# Reading substitutions in a nanobody interface

The target is a bacterial UPF0175 family protein, or possibly one domain of it.

Target sequence: MLVQLQVPDDIAAKLAEKWTDLPRCALEALAVDAYREGVLTAYEVQRMLGLSSRWKTEEFLKRSGAELRYTESDLREDAATLRRALSR

Starting nanobody, numbered sequentially rather than by an antibody scheme: QVQLQESGGGLVQAGDSLRLSCTTSGSTSDLTLMGWFRQAPGEEREFGASISSRGNTNYADSVKGRFTISRDNAKNTVYLQMNSLKAEDTAVYYCAASLSAMTSPNEGYDYWGQGTQVTVSS

Co-folded model of the target and the binder:
Amino acid sequence: MLVQLQVPDDIAAKLAEKWTDLPRCALEALAVDAYREGVLTAYEVQRMLGLSSRWKTEEFLKRSGAELRYTESDLREDAATLRRALSR
Amino acid sequence: QVQLQESGGGLVQAGDSLRLSCTTSGSTSDLTLMGWFRQAPGEEREFGASISSRGNTNYADSVKGRFTISRDNAKNTVYLQMNSLKAEDTAVYYCAASLSAMTSPNEGYDYWGQGTQVTVSS
């Protein structure tokens, strides 16, 4: 799904002085807030942002000020991933 | 476990060119911002150049027009082409990377290399 955002030109110019990729910034901000609110799991954040590993996703969340949680859903996802890796 | 390794430093004469390379231990495509910083003896580390995953670049005024940053994601490498080198460009050059686009070009990078020495004699 494509989400389109409109930002006034003067405000967008101000933000661009600090961050060079505003569309990516918006995507990251939504992902971090959704994670904090319990709407997304770490795995879903990984998929949303296209991060190459769970470790990078956790580092991203930590640097963004989010407290990491290990939920029952995360356990199930990790167990399924391990099972596939072991079954070859 | 992002690891960055700089190479290409050395001793050159003023007016010469030099190309630095920074190779990552994994894909550069999810490192949303990569940059080069430098630190002269007794000075604070200063920003040189940055490149985003979309190819947007930013340069410090002191190097603009002389330095060019580029990236090759197929080789997991970022380059700094340094032309018209001056004695004041003498410094240790550090590669840096971030997982977040909410990293300003000149601060807040998550990962750093160990540095490569560039010495420009007059």

All structures and binding effects described here come from computed models of the complex, not from measurement.

## 1. Mutant D30Q+A101L+Y111K

With D30Q+A101L+Y111K, the modelled interaction gets much weaker. In the starting binder, Asp30 of CDR1 hydrogen-bonds to target Ser52 and forms a salt bridge with Lys56. In CDR3, Ala101 rests against target Arg24 and Cys25, and Tyr111 against target Trp55. The mutant cannot be placed reliably, so no single substitution can be blamed, and the starting design remains the current lead.

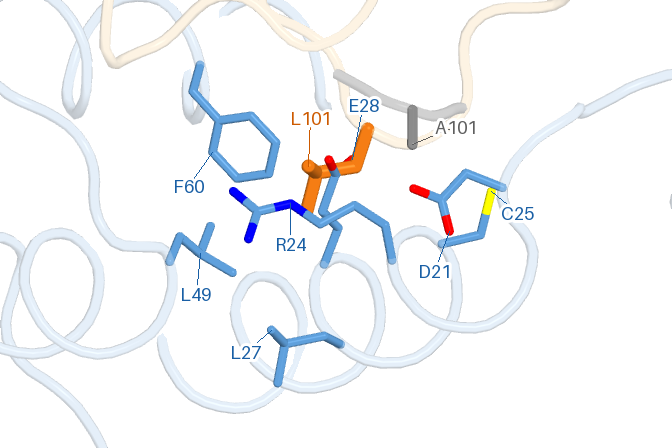
A101L laid onto the starting pose near target Arg24, Cys25 and Glu28, with the old side chain gray, the new one orange and target residues blue. These views use one predicted model apiece and draw its polar contacts as dashes; only those that persist from model to model count as bonds in the text.

## 2. Mutant S100D+P105R+D110E

The predicted effect of S100D+P105R+D110E is negative. These CDR3 substitutions replace a serine hydrogen-bonded to target Glu28 and Arg63, a proline touching target Thr20, and an aspartate paired with Arg63. An acid beside Glu28 could be repelled, but the mutant's position is too uncertain to tell.

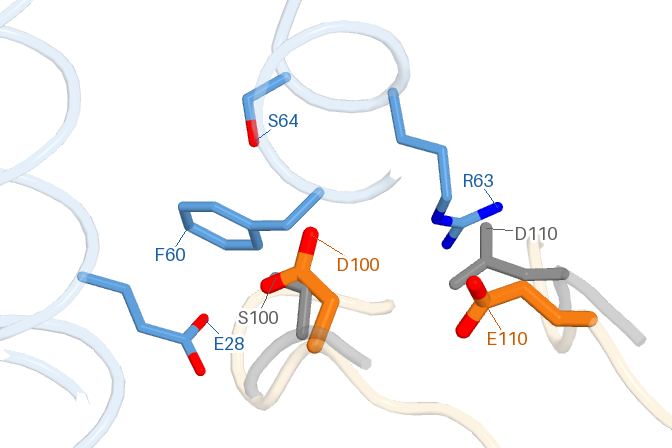
S100D and D110E with target Glu28, Phe60, Arg63 and Ser64.

## 3. Mutant A101F

A101F alone makes the modelled interface deteriorate sharply. The binder's Ala101 sets its methyl group against target Arg24 and Cys25 while its backbone hydrogen-bonds to Glu28. No dependable pose emerges with phenylalanine, and a likely inference is that so close an approach to the target helix leaves little room for a ring.

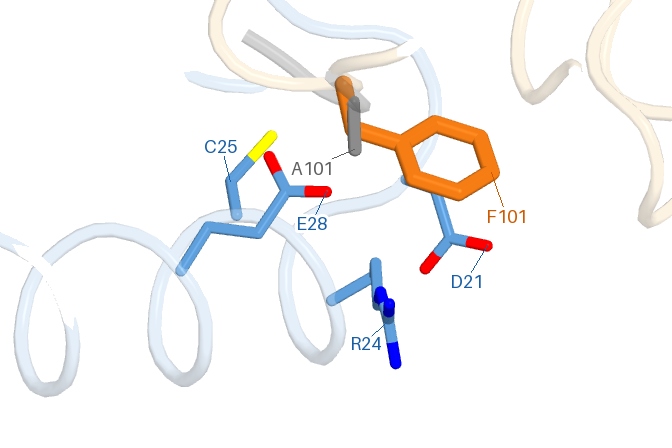
A101F with target Asp21, Arg24, Cys25 and Glu28.

## 4. Mutant D30G+L99V

The modelled interaction gets weaker with D30G+L99V. Glycine removes the CDR1 carboxylate that engages target Ser52 and Lys56. Valine shortens the CDR3 leucine that lies along target Lys56, Glu59 and Phe60. Either loss could matter, and the mutant's placement is unresolved.

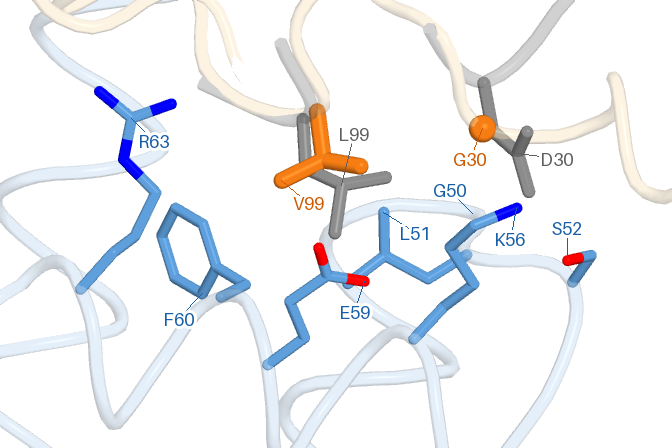
L99V and D30G with target Ser52, Lys56, Glu59 and Phe60.

## 5. Mutant I51V

I51V leaves the modelled interface essentially unchanged. Neither isoleucine nor valine at this CDR2 position keeps a steady contact with the target, so trimming one carbon plausibly matters little. The starting design is still the current lead.

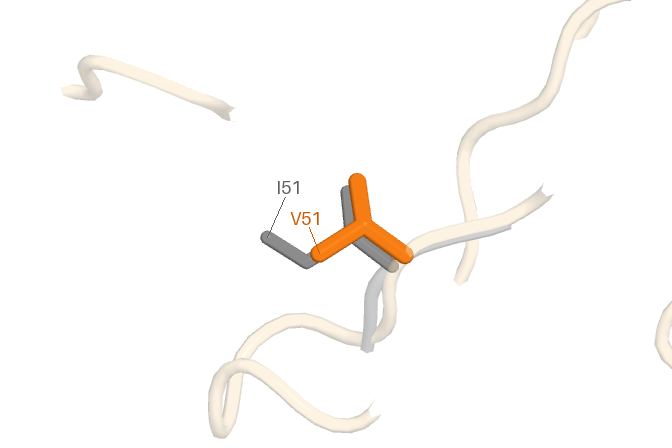
I51V, with no target residue close enough to be drawn.

## 6. Mutant T32A

With T32A, the modelled interface improves. The CDR1 threonine only grazes target Arg24 and Glu28, and alanine grazes Glu28 alone. The larger changes occur elsewhere. Binder Tyr111 gains a hydrogen bond to target Glu59, binder Asp30 shifts its packing from target Leu51 and Lys56 to Ser52, and binder Gln1 leaves target Trp55.

The smaller side chain may let the loops settle differently, although its own contacts do not explain the gain. This mutant becomes the current lead.

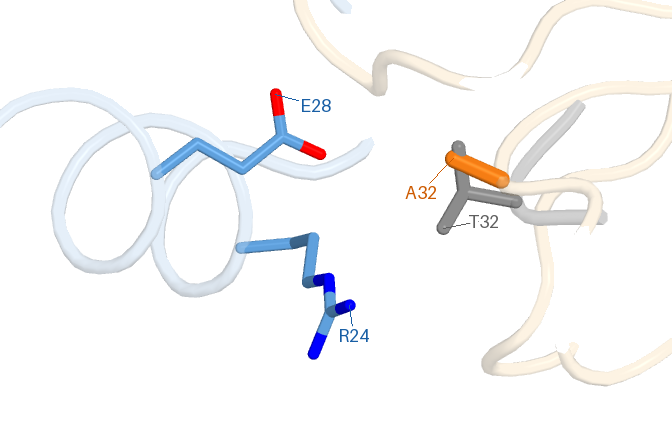
T32A with target Arg24 and Glu28.

## 7. Mutant R54S+S98D

R54S+S98D has a negative predicted effect. In CDR2, the salt bridge from Arg54 to target Asp21 gives way to a serine hydrogen bond. In CDR3, Ser98 hydrogen-bonds to target Arg63, whereas Asp98 finds no steady partner despite its complementary charge. Binder Ser100 and Gly108 also lose contacts with Arg63. New hydrogen bonds from the binder to target Thr20 and Asp21 apparently do not compensate.

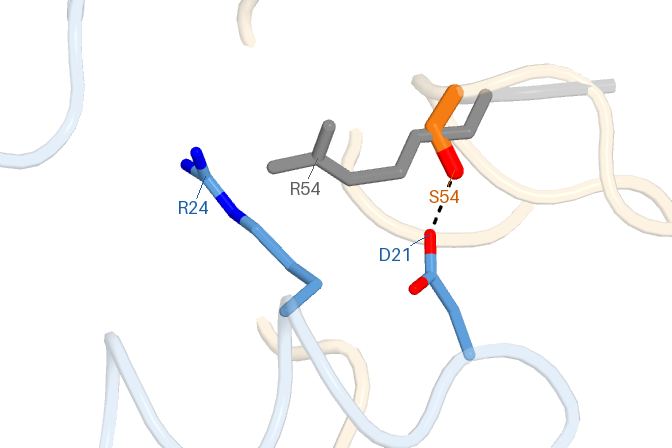
R54S with target Asp21 and Arg24.

## 8. Mutant D30Q

Under D30Q alone, the modelled interaction gets weaker. The binder's Asp30 hydrogen-bonds to both the backbone and the side chain of target Ser52. Glutamine keeps the backbone bond and reaches target Gly50 and Leu51, but loses the bond to the serine hydroxyl. A short, charged acceptor seems to suit this target loop better than a longer, neutral amide.

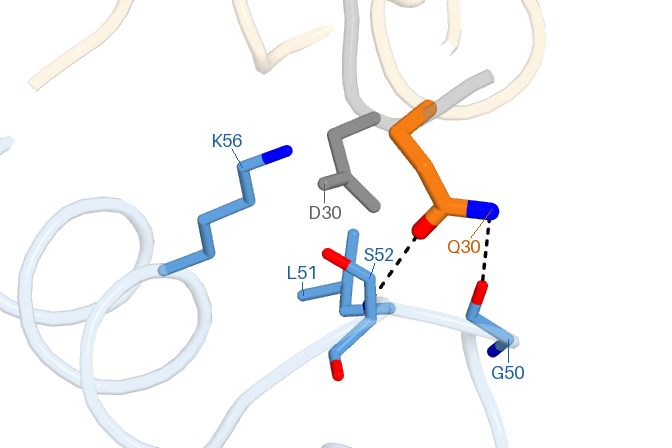
D30Q with target Gly50, Leu51, Ser52 and Lys56.

## 9. Mutant A101Y

The modelled interaction is far weaker with A101Y. Tyrosine preserves the binder's backbone hydrogen bond to target Glu28 and extends the packing from Arg24 and Cys25 to Asp21 and Glu28, while binder Pro105 loses touch with target Thr20. As with phenylalanine, the ring probably crowds the site. Touching more residues does not guarantee a better fit.

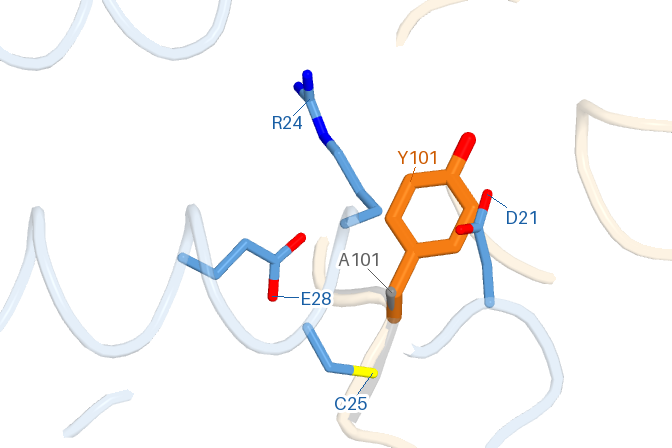
A101Y with target Asp21, Arg24, Cys25 and Glu28.

## 10. Mutant N56H+S100W+D110E

N56H+S100W+D110E has a strongly negative predicted effect. The binder's Asn56 only brushes target Thr20 and Asp21, but Ser100 hydrogen-bonds to target Glu28 beside Phe60 and Arg63, and Asp110 pairs with Arg63. Tryptophan may be too bulky for the serine's place, though without a trustworthy pose the effects cannot be separated.

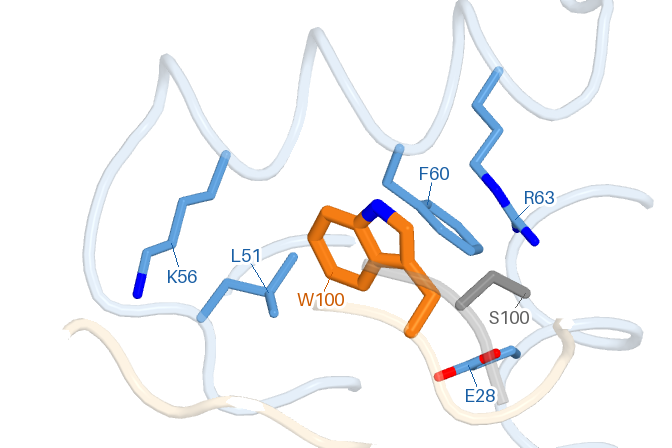
S100W with target Glu28, Phe60 and Arg63.

## 11. Mutant S100D+T103V+S104H

For S100D+T103V+S104H, the modelled interface deteriorates greatly. Two CDR3 hydroxyls with partners disappear: that of Ser100, bonded to target Glu28, and that of Thr103, bonded to target Arg63. The binder's Ser104 has only marginal contact with target Lys18 and Trp19. Losing those bonds is a plausible cause, but the mutant has no well-defined placement.

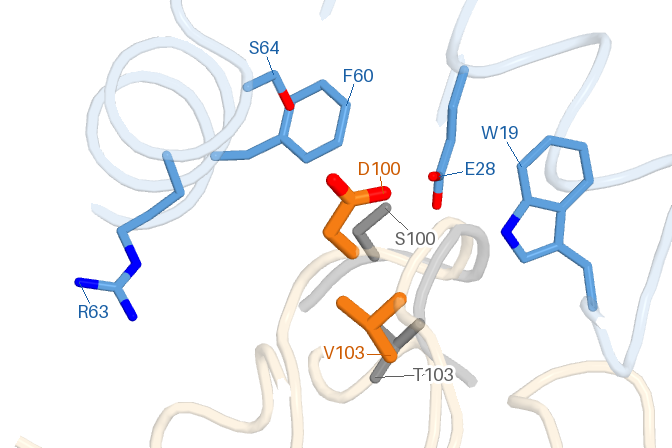
S100D and T103V with target Trp19, Glu28, Phe60 and Arg63.

## 12. Mutant D30I+L99R

D30I+L99R makes the modelled interaction much weaker. An isoleucine side chain cannot reproduce the hydrogen bonds from binder Asp30 to target Ser52. Arginine at binder position 99 might pair with target Glu59, which the leucine touches, but it also brings positive charge near target Lys56 and Arg63. The predicted arrangement is too doubtful to show either effect.

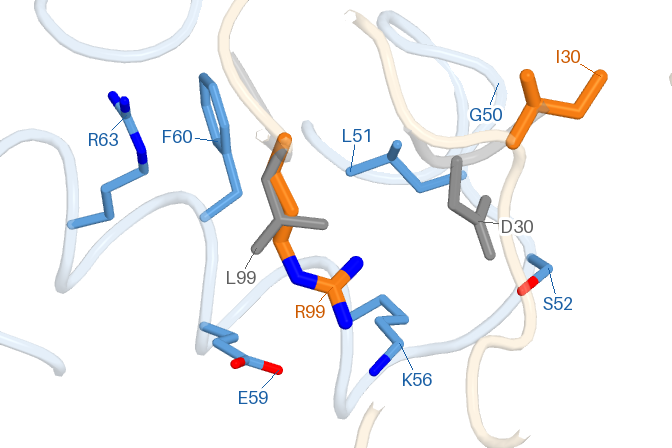
L99R and D30I laid onto the current lead's pose near target Ser52, Lys56, Glu59 and Arg63.

## 13. Mutant D30N+N56H+S100F

The predicted effect of D30N+N56H+S100F is again strongly negative. Asparagine removes the binder's charge beside target Ser52, histidine enlarges a residue at the edge of target Thr20 and Asp21, and phenylalanine removes the hydroxyl serving target Glu28. Nearby target Phe60 might seem to invite an aromatic partner, but the mutant does not settle into a credible pose.

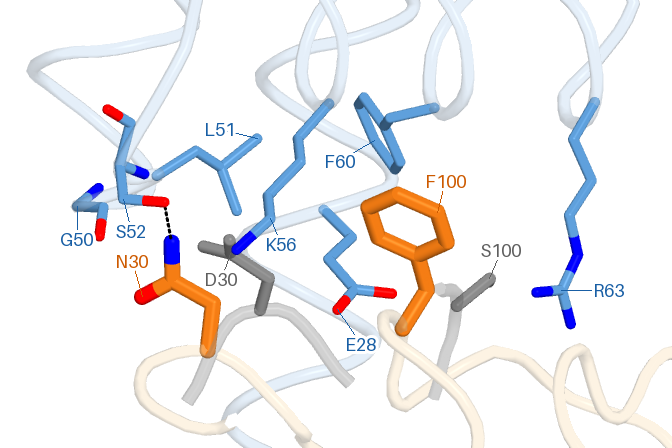
S100F and D30N with target Glu28, Ser52, Phe60 and Arg63.

## 14. Mutant N58L+M102L

With N58L+M102L, the modelled interaction gets stronger. In CDR2, Asn58 scarcely reaches target Thr20, whereas leucine lies against both Thr20 and Glu17. In CDR3, Met102 contacts target Trp19 and Cys25. Its replacement nestles against Cys25 and Ala29 and makes a backbone hydrogen bond to Trp19.

Binder Leu33 and Ser50 also engage target Thr20, while Pro105 lets go of it and Gly108 loses its bond to target Arg63. Better nonpolar packing is a reasonable explanation, with the credit belonging to the pair. Both leucines enter the current lead.

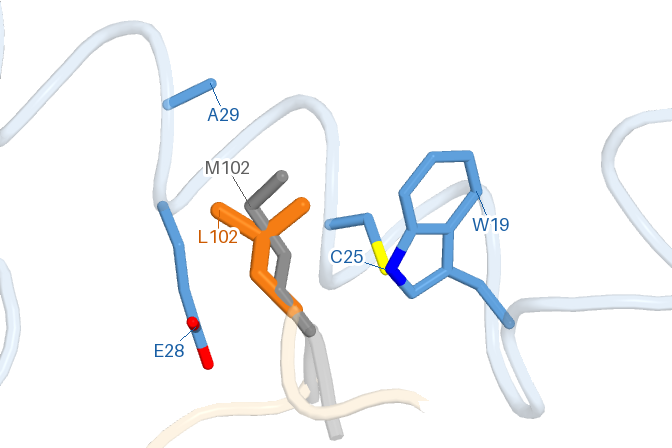
M102L with target Trp19, Cys25, Glu28 and Ala29.

## 15. Mutant I51V+N56S+G108D

The modelled interface improves with I51V+N56S+G108D, yet the contacts offer little explanation. Binder position 51 still grazes target Thr20, position 56 still rests against Thr20 and Asp21, and position 108 still only skims Arg63. The new aspartate may complement that arginine at a distance, but no salt bridge appears. I51V alone was neutral in the starting design, which hints that the other substitutions matter more. All three are carried into the current lead.

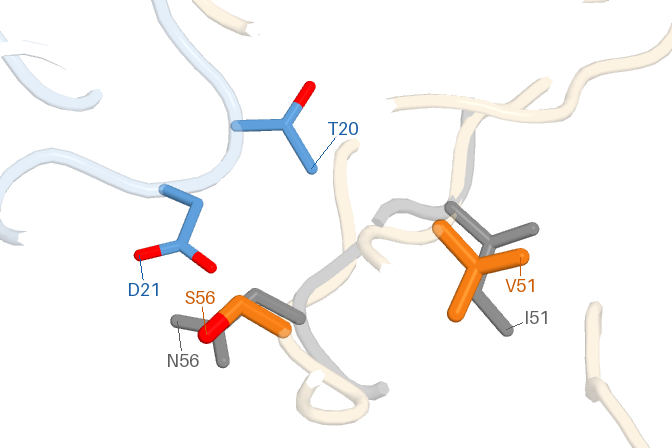
N56S and I51V with target Thr20 and Asp21.

## 16. Mutant S100D

On its own, S100D makes the modelled interface deteriorate markedly. The binder's aspartate stays against target Phe60 and Arg63 and gains a hydrogen bond to Ser64. However, the serine's bond to target Glu28 is replaced by a close approach of two negative charges. Repulsion is the likely cost, and it may also have affected the earlier mutants containing S100D.

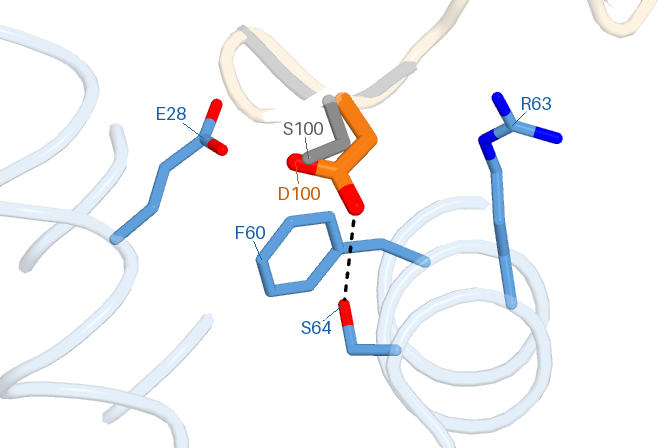
S100D with target Glu28, Phe60, Arg63 and Ser64.

## 17. Mutant S100G+L102N

S100G+L102N gives a weaker modelled interaction. The binder's Gly100 lacks a hydroxyl for target Glu28 and makes only faint contact with Phe60 and Arg63. Binder Asn102 keeps the backbone bond to target Trp19 and adds hydrogen bonds to Glu28 and Arg63, but gives up the leucine's packing against Trp19 and Cys25. The new polar contacts apparently cannot repay the combined losses.

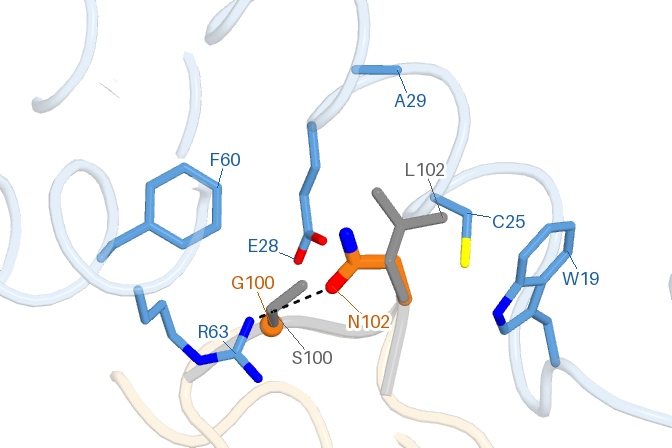
L102N and S100G with target Trp19, Cys25, Glu28, Phe60 and Arg63.

## 18. Mutant A32P+A101S+T103V

A32P+A101S+T103V has a large negative predicted effect. The binder's Pro32 remains peripheral, and Val103 loses the threonine's hydrogen bond to target Arg63. Binder Ser101 adds hydrogen bonds to target Glu28 and the Cys25 backbone, but no longer packs against Cys25. Binder Leu102 and Tyr111 also lose their bonds to target Trp19 and Lys56, respectively. Altered polarity in CDR3 or the proline's constraint on CDR1 could each contribute.

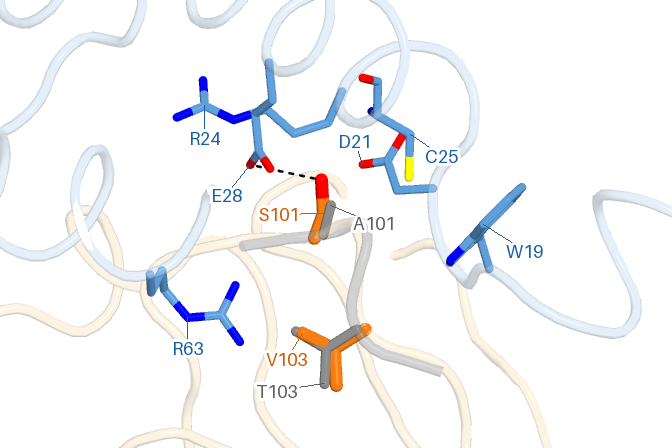
A101S and T103V with target Arg24, Cys25, Glu28 and Arg63.

## 19. Mutant S52Q+A101Y

The modelled interaction gets far weaker with S52Q+A101Y. The binder's own Ser52, in CDR2, hydrogen-bonds to target Asp21, and glutamine lengthens that side chain. Tyrosine again replaces the alanine beside target Arg24 and Cys25. The pose is uncertain, and since A101Y was already very costly alone, little can be inferred about S52Q.

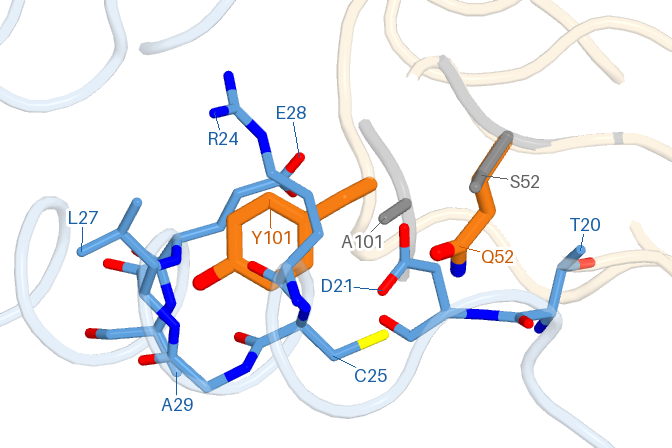
A101Y and S52Q laid onto the current lead's pose near target Asp21, Arg24, Cys25 and Glu28.

## What this target wants from a binder

The best design is mutant 15, which carries T32A+I51V+N56S+N58L+M102L+G108D. Its modelled interface is confidently placed and far better than that of the starting design.

Final sequence: QVQLQESGGGLVQAGDSLRLSCTTSGSTSDLALMGWFRQAPGEEREFGASVSSRGSTLYADSVKGRFTISRDNAKNTVYLQMNSLKAEDTAVYYCAASLSALTSPNEDYDYWGQGTQVTVSS

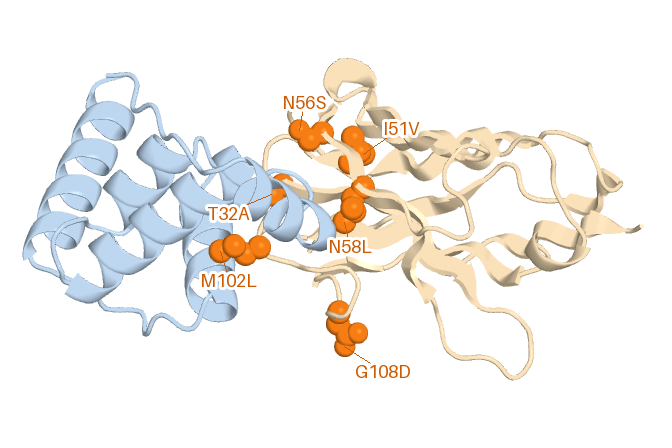
The final complex, with the target pale blue, the binder pale orange and the side chains that differ from the start as orange spheres.

The predictions favor a CDR3 that fits closely against the target helices bearing Glu28 and Arg63. Binder position 100 suits a small hydrogen-bond donor, serine, facing Glu28. Position 101 suits alanine against target Arg24 and Cys25, and position 102 a nonpolar residue such as leucine against target Trp19 and Cys25. Binder Leu99, Thr103 and Asp110 surround target Arg63 with packing, a hydroxyl and an opposite charge, although their substitutions were only tested in combination.

On either side, the models favor binder Asp30 at the target's Ser52 loop and a small Ala32. The best design also keeps binder Ser52 and Arg54 as polar partners for target Asp21, with Leu58 covering target Glu17 and Thr20.

The clearest things to avoid, according to the predictions, are an aromatic ring at binder position 101, a negative charge at 100 and glutamine in place of Asp30. Extra contacts seem to help only when size and charge also fit the site.